User: How can a minibinder grip a site where oily side chains sit among charged ones, so that covering one kind risks burying the other? The target is a bacterial mycothiol S-conjugate amidase.

Target sequence: MESSSFKAVEIQAPKVVLVVAAHPDDADFGAGGTIAKWIQSGIEIHYCLATSGEAGGFDRTIDRSEIPGIRQLEQTRAGDVYGVSSIEFLGFIDGEVEPSLELRKGISRAIRRVRPDTVICQSPERNYERMPASHPDHLATGEAALRAIYPDSRNPFAFPQLIDEGFEPHSVSQILMMASPRSNFAVDITGTFELKLKALHEHKSQLPTPEKLADMLGQWGSRSALYAGLEDGKLAELFYVASF

Starting binder: RRNYKRLLKEMLNSYDGDNFFVVEMMYDLADDFDDDDDESEASEKTFRMMVEFFSDYSGQDYSYLYDE

In silico complex, binder last:
């Protein structure tokens, strides 16, 4: 991790959250402890996923045409672990995501339908020190989400077809970006880490060694907590927060 | 010479898959190794665990790093 100062910000307590991510399991890896914690506190959370993860997995014996159905079921089961209210798959192709007008329209439709005060998405900021961790689909989905939040979803003249479909404009108040090189907010997930693990274990097609993953995630959460200045023994998830 | 941080980062830099969060996690954990050569049994055990874990997830065998 590059040397950077953690300058914590505060957020408004969310009421309704939309999570926008590129692939199944992205939200669970990046924010699973936070999602579990917020749902336990009465916050309503929905997922909007750009793809169904057609290029993912370790088992080459599975027919690739079967992968979207398998991954959608796995994501649904993971969402059920936390109590996620709905999961939408936009049907874009894994490996080919662009911050296109069609992706922005799909995310804007989800924003207008769900009416979230808060969006969790992926950071579109490339980390040049870690190029393999800056997957093009993740950067593109994050960029499209930001554009859908501003200006698309709040401007009645952006994608006017959506109003004809019954989706009135909506303004999001705050954004939490996962996997940012400039994190400024941390959620203590110590009490919900086990739920995060349970949800991730539902993604069986993506987990060749579930027990080793649990140990690695524990170390990662502990490292994140120390970076954010939390007490010894805590686990955290990190975000970059932007507010309007 | 044996620098576990460098070897782990070389492994991660060669990765051509799409396991974004796993790769990000692995970079963070690799940064906890010393910049200098490390001889401790604990560091070697952790290094081998990380190489084995990532070999499983990537579907590529990185065990050649044990001899670097």
């Amino acid at each position: 991790m590059e040397s950077s100062s953690f300058k914590a910000v505060e957020i408004q307590a969310p009421k309704v959250v939309l999570v926008v991510a590129a692939h199944p399991d992205d939200a669970d890896f990046g924010a699973g402890g936070t999602i579990a914690k917020w749902i336990q506190s009465g916050i309503e959370i929905h997922y909007c996923l750009a793809t169904s993860g057609e290029a993912g997995g370790f088992d080459r014996t599975i027919d690739r045409s079967e992968i979207p159905g398998i991954r959608q079921l796995e994501q649904t089961r993971a969402g059920d672990v936390y109590g996620v209210s709905s999961i939408e798959f936009l049907g874009f192709i894994d490996g080919e995501v662009e911050p296109s007008l069609e992706l922005r329209k799909g995310i804007s439709r989800a924003i207008r339908r769900v009416r979230p005060d808060t969006v969790i998405c992926q950071s579109p900021e490339r980390n040049y020190e870690r190029m393999p961790a800056s997957h093009p689909d993740h950067l593109a989905t994050g960029e499209a989400a930001l554009r859908a939040i501003y200006p698309d979803s709040r401007n009645p003249f952006a994608f006017p077809q959506l109003i004809d479909e019954g989706f009135e404009p909506h303004s999001v108040s705050q954004i939490l970006m996962m996997a940012s090189p400039r994190s400024n907010f941390a959620v203590d997930i110590t009490g919900t880490f086990e739920l995060k693990l349970k949800a991730l274990h539902e993604h069986k097609s993506q987990l060749p060694t579930p027990e080793k993953l649990a140990d690695m995630l524990g170390q990662w959460g502990s490292r994140s907590a120390l970076y954010a200045g939390l007490e010894d023994g805590k686990l955290a998830e990190l975000f970059y927060v932007a507010s309007f | 010479r044996r620098n576990y941080k460098r070897l782990l980062k070389e492994m991660l830099n060669s990765y051509d898959g799409d396991n974004f969060f796993v790769v990000e996690m692995m970079y963070d954990l690799a940064d906890d190794f010393d910049d200098d050569d490390d001889e401790s049994e604990a560091s070697e055990k952790t290094f081998r665990m990380m190489v084995e874990f990532f070999s499983d997830y990537s579907g590529q065998d990185y065990s050649y790093l044990y001899d670097e």

Expert: It has to match shape and polarity together. None of these binders has been made or assayed, so every structure and outcome here is computed.

User: What does D28Y do?

Expert: It is predicted to be very harmful. In the binder's second helix, Asp28 forms salt bridges with target Arg130 and Arg223 and a hydrogen bond to Trp220. Tyrosine touches the same residues but loses those side-chain bonds, suggesting that this spot wants a compact acid. The starting design remains the running best.

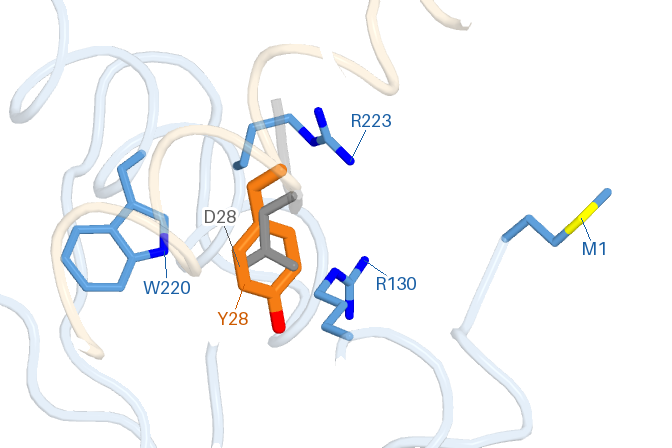
D28Y near target Arg130, Trp220 and Arg223, with the old side chain gray, the new one orange and target residues blue. Only one of the repeated predictions is pictured each time, with dashes for its possible hydrogen bonds; the discussion ignores those that don't recur across predictions.

User: And E24I/M25Q/M50F?

Expert: Together they are predicted to be very harmful. Ile24 trades a salt bridge with target Arg130 for contact with Ala133 and Ala179. Gln25 keeps target Trp220 and hydrogen-bonds to Phe29's backbone, but gives up methionine's oily contacts with Met216 and Leu217. In the third helix, Phe50 meets target Gln219 instead of Met216. Lost nonpolar packing may matter, though no substitution is isolated.

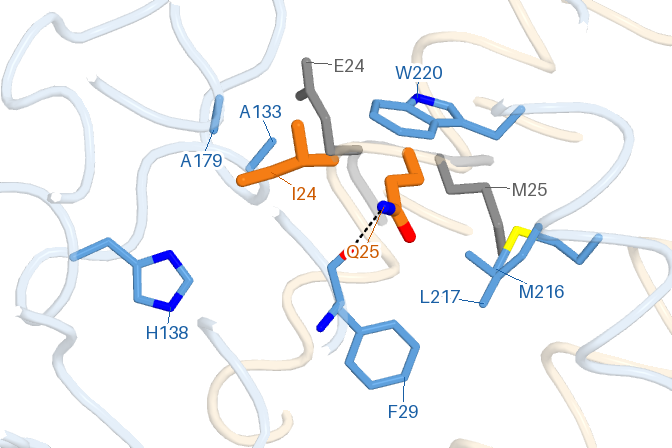
M25Q and E24I with target Phe29, Ala133, Ala179, Met216, Leu217 and Trp220.

User: What about Y15K/D31E/D56E?

Expert: This variant is predicted to be harmless, with no gain, so the running best stands. The binder's loop residue 15 loses a glancing contact with target Pro132, and Glu31 loses aspartate's salt bridge to Arg130. Glu56 leaves target Thr209 but still pairs with Lys212. The lost contacts appear dispensable.

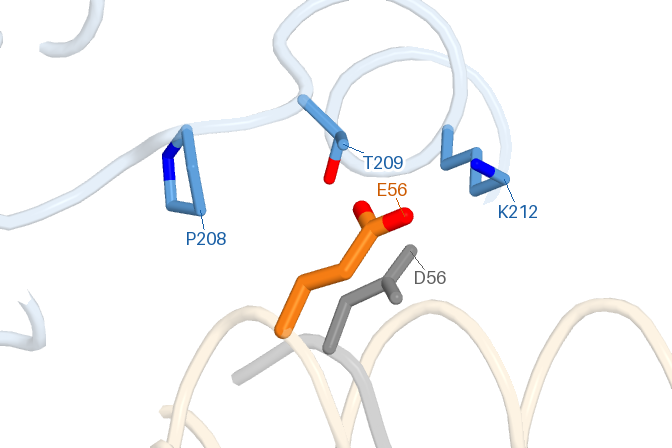
D56E beside target Thr209 and Lys212.

User: How does M26W fare?

Expert: The prediction is that it is very harmful. Binder Met26 rests against target Met216, whereas tryptophan finds no lasting contact. Binder Phe20 and Phe21 also lose target His138 and Gly30, respectively, so the bulky ring may disturb how the helix sits.

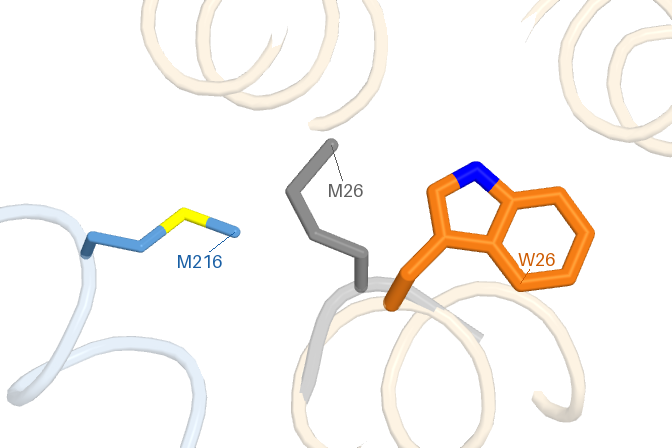
M26W and target Met216.

User: What happens with E52Q?

Expert: It is predicted to be harmless but is not kept. Binder Glu52 pairs with target Lys212, which neutral glutamine only grazes. Binder Asp56 also pairs with that lysine, perhaps making the loss affordable.

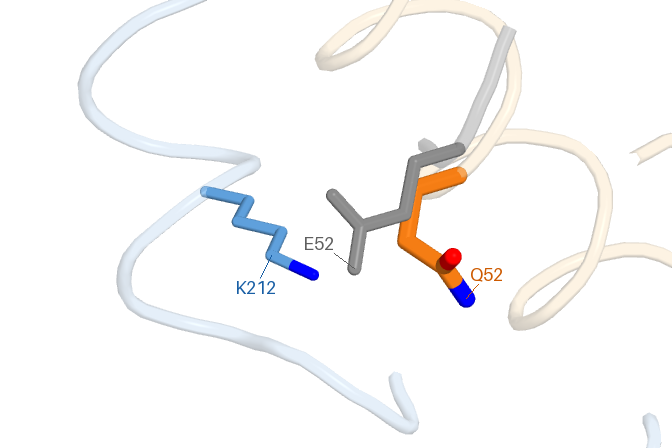
E52Q near target Lys212.

User: And L12F/Y15A/L29F?

Expert: The combination is predicted to be very harmful. Phe12 sits more firmly against target Pro132, while Ala15 leaves it. Binder Phe29 touches target Met216, Gln219 and Trp220, just as leucine does. Elsewhere, contacts with target His138 and Ala133 slip, as does binder Glu24's salt bridge to Arg130. The larger rings may shift the fit, but the cause is unresolved.

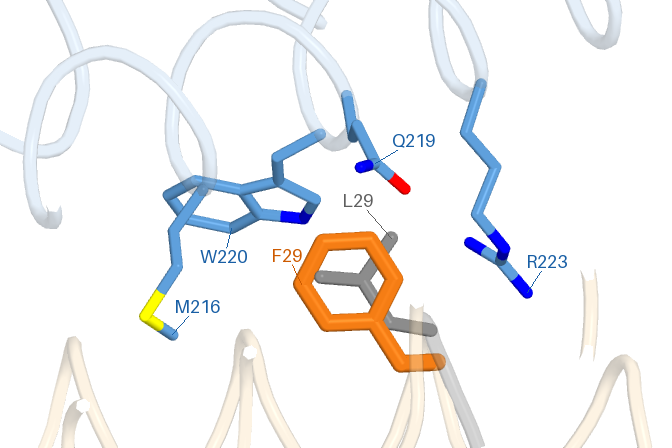
L29F among target Met216, Gln219, Trp220 and Arg223.

User: What does F21W do?

Expert: It is predicted to be helpful and becomes the running best. Early in the second helix, binder Phe21 fills a pocket lined by target Asp26, Phe29, Gly30, Met178 and Ala179. Tryptophan keeps these contacts, reaches Trp220 and hydrogen-bonds to Asp26. A larger ring with an NH donor plausibly suits an oily pocket containing an acid.

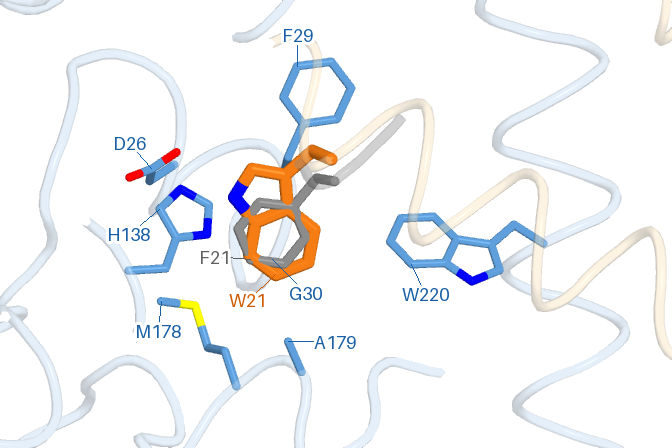
F21W with target Asp26, Phe29, Gly30, Met178, Ala179 and Trp220.

User: With Trp21 in place, what about Y27F?

Expert: Here it is predicted to be very harmful. Binder Tyr27 lies against target Arg130, Pro132 and Ala133, and without the hydroxyl it loses Ala133. Binder Phe20 also leaves target His138, and Glu52 loses its salt bridge to Lys212. The local change alone does not explain so large an effect.

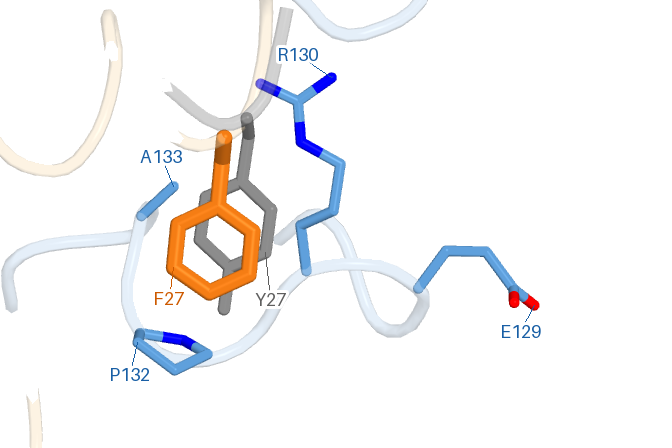
Y27F beside target Arg130, Pro132 and Ala133.

User: And D18E/Y27H/F53W?

Expert: This set is predicted to be very harmful. Glu18, in the binder's loop, escapes the like charge of target Asp94 but only brushes Ala55 and His135. His27 keeps target Arg130 while losing Pro132 and Ala133. Trp53 keeps target Lys212 and Met216 but loses Leu213. Poorer packing in both helices may outweigh any relief from repulsion.

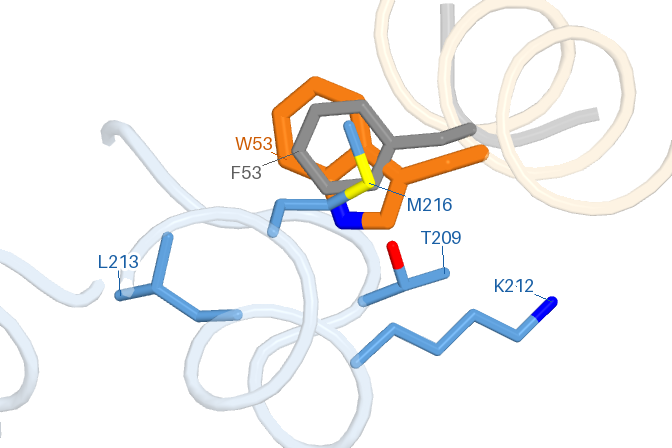
F53W with target Lys212, Leu213 and Met216.

User: How about F20P/V23H/T46L?

Expert: These are predicted to be helpful together, and all carry forward into the running best. Pro20 keeps phenylalanine's contacts with target His135 and His138 and adds Ala133. Binder His23 covers target Pro132 and Ala133, as valine does. Leu46 settles against target Gln219, which threonine hardly reaches. Binder Trp21 gains target His138, although Tyr57 loses its contacts. Proline often suits the start of a helix, but the credit cannot be divided.

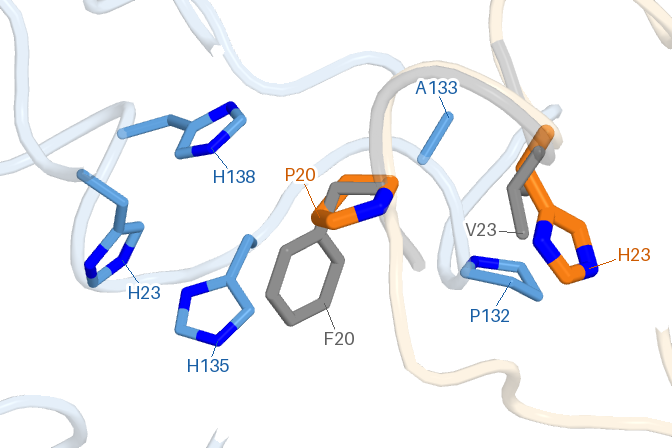
F20P and V23H near target Pro132, Ala133, His135 and His138.

User: What does P20R do from there?

Expert: Arginine is predicted to be harmful. It gains a salt bridge with target Asp94 and a hydrogen bond to the target's His23, but abandons Ala133, His135 and His138. The binder's Trp21 loses target His138, and its own His23 loses Pro132 and Ala133. Close packing seems worth more here than the new polar bonds.

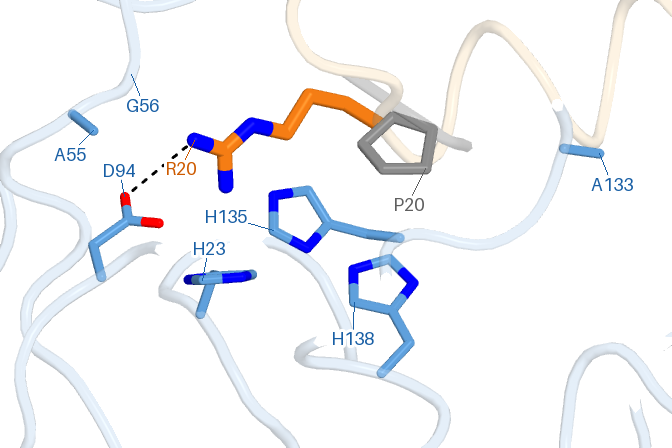
P20R with target His23, Asp94, Ala133, His135 and His138.

User: And P20N/W21I/D56Y?

Expert: That variant is also predicted to be harmful. Asn20 hydrogen-bonds with target Ala133 and His138 but loses His135. Ile21 gives up the hydrogen bond to target Asp26 and contacts with His138, Ala179 and Trp220. Tyr56 exchanges the salt bridge to target Lys212 for contacts with Phe58, Leu207 and Pro208. An underfilled pocket would fit the earlier F21W result, though any of these could contribute.

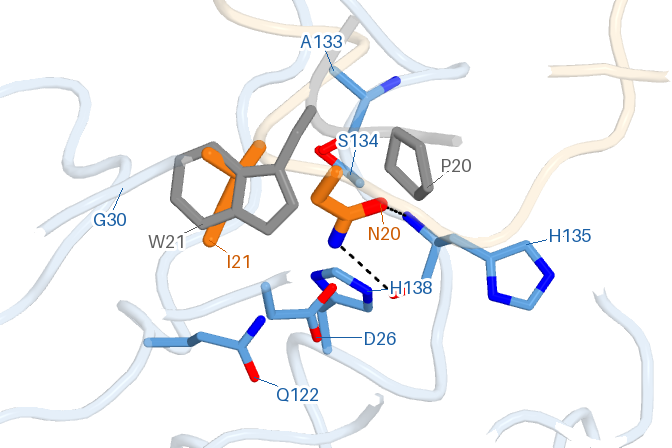
W21I and P20N near target Asp26, Gly30, Ala133, His135 and His138.

User: What about Y15D?

Expert: It is predicted to be harmless, leaving the running best unchanged. Binder Tyr15 only skims target Pro132 and aspartate makes no stable contact, so there is probably little to lose.

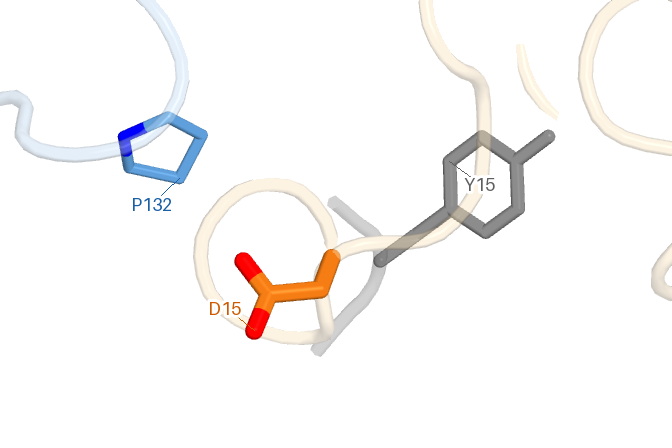
Y15D and target Pro132.

User: How does E24Q/Y27F/D32T turn out?

Expert: The trio is predicted to be harmless, without earning a place. Gln24 loses the salt bridge to target Arg130 but keeps Ala179. Phe27 loses target Ala133 and adds a backbone hydrogen bond to Arg130. Thr32 touches target Arg223, as aspartate does. Binder Asp28 and Asp31 still pair with Arg130, which may cushion the lost charge.

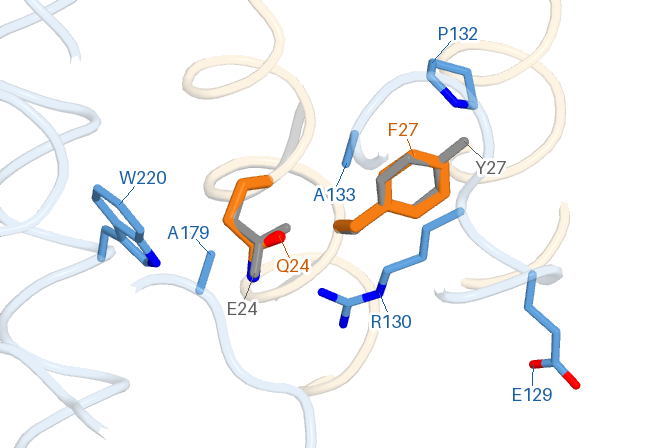
Y27F and E24Q with target Arg130, Pro132, Ala133 and Ala179.

User: And L29R?

Expert: This substitution is predicted to be very harmful. Binder Leu29 now lies against target Gln219, Trp220 and Arg223. Arginine keeps Gln219 and gains Met216 but loses the other contacts, while binder Leu46 and Met50 lose theirs. A positive charge near target Arg223 may fit this largely nonpolar patch poorly.

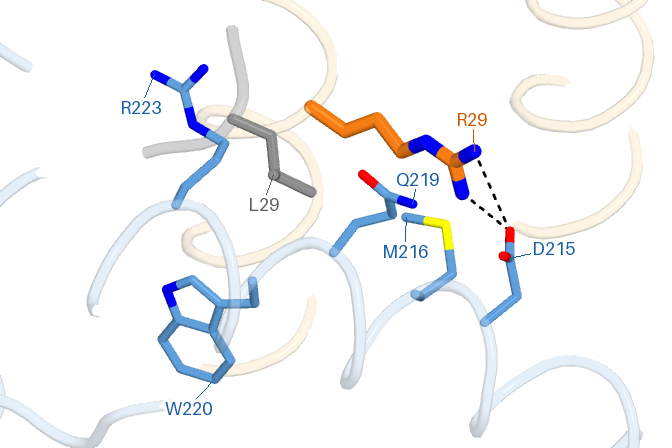
L29R among target Met216, Gln219, Trp220 and Arg223.

User: What does Y27F do alone on the current running best?

Expert: This time it is predicted to be harmless, though it is not kept. Phe27 again holds target Arg130 and Pro132 and loses Ala133, but nothing else changes. That lost contact therefore cannot by itself explain the earlier harm. F20P/V23H/T46L may make the fit more tolerant.

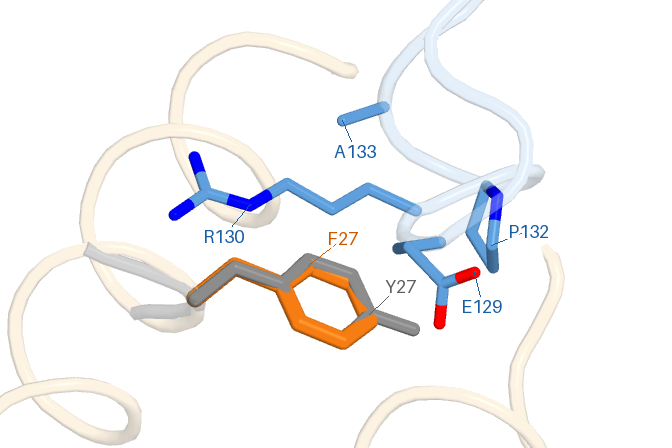
Y27F next to target Arg130, Pro132 and Ala133.

User: Which design is best overall?

Expert: It carries F20P/F21W/V23H/T46L and is predicted to improve on the start, with a confidently modelled interface.

Final binder: RRNYKRLLKEMLNSYDGDNPWVHEMMYDLADDFDDDDDESEASEKLFRMMVEFFSDYSGQDYSYLYDE

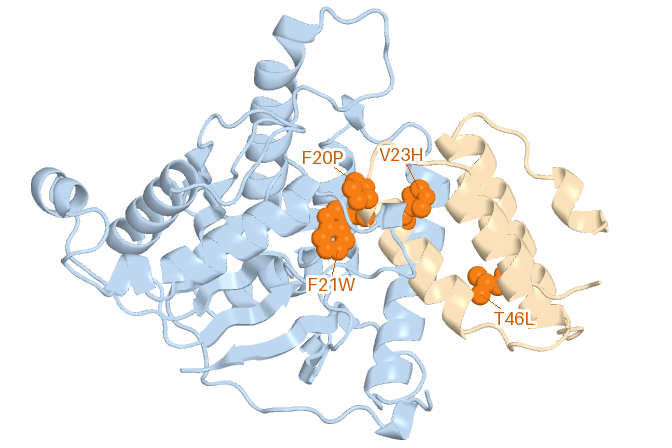
The final complex, with the target pale blue, the binder pale orange and side chains that differ from the start as orange spheres.

User: So what does this target want from a binder?

Expert: The predictions favor an interface carried mainly by the second helix. Binder position 21 wants a large aromatic that donates a hydrogen bond to target Asp26, and position 28 a small acid facing Arg130 and Trp220. At position 20, proline is preferred to arginine against target Ala133, His135 and His138. Tyrosine is the safer choice at 27, since tolerance for phenylalanine depends on the surrounding sequence.

Around target Leu213, Met216, Leu217, Gln219 and Trp220, the favored design places nonpolar binder residues: Met25, Leu29, Leu46, Met50 and Phe53. Apart from Leu29, these are only varied in combination, so their individual roles are less certain.

Binder position 15 looks permissive, and the salt bridges from 24, 31 and 52 each seem expendable. The predictions argue against tryptophan at 26, tyrosine at 28, arginine at 20 or 29, and trading snug packing for a new charge pair.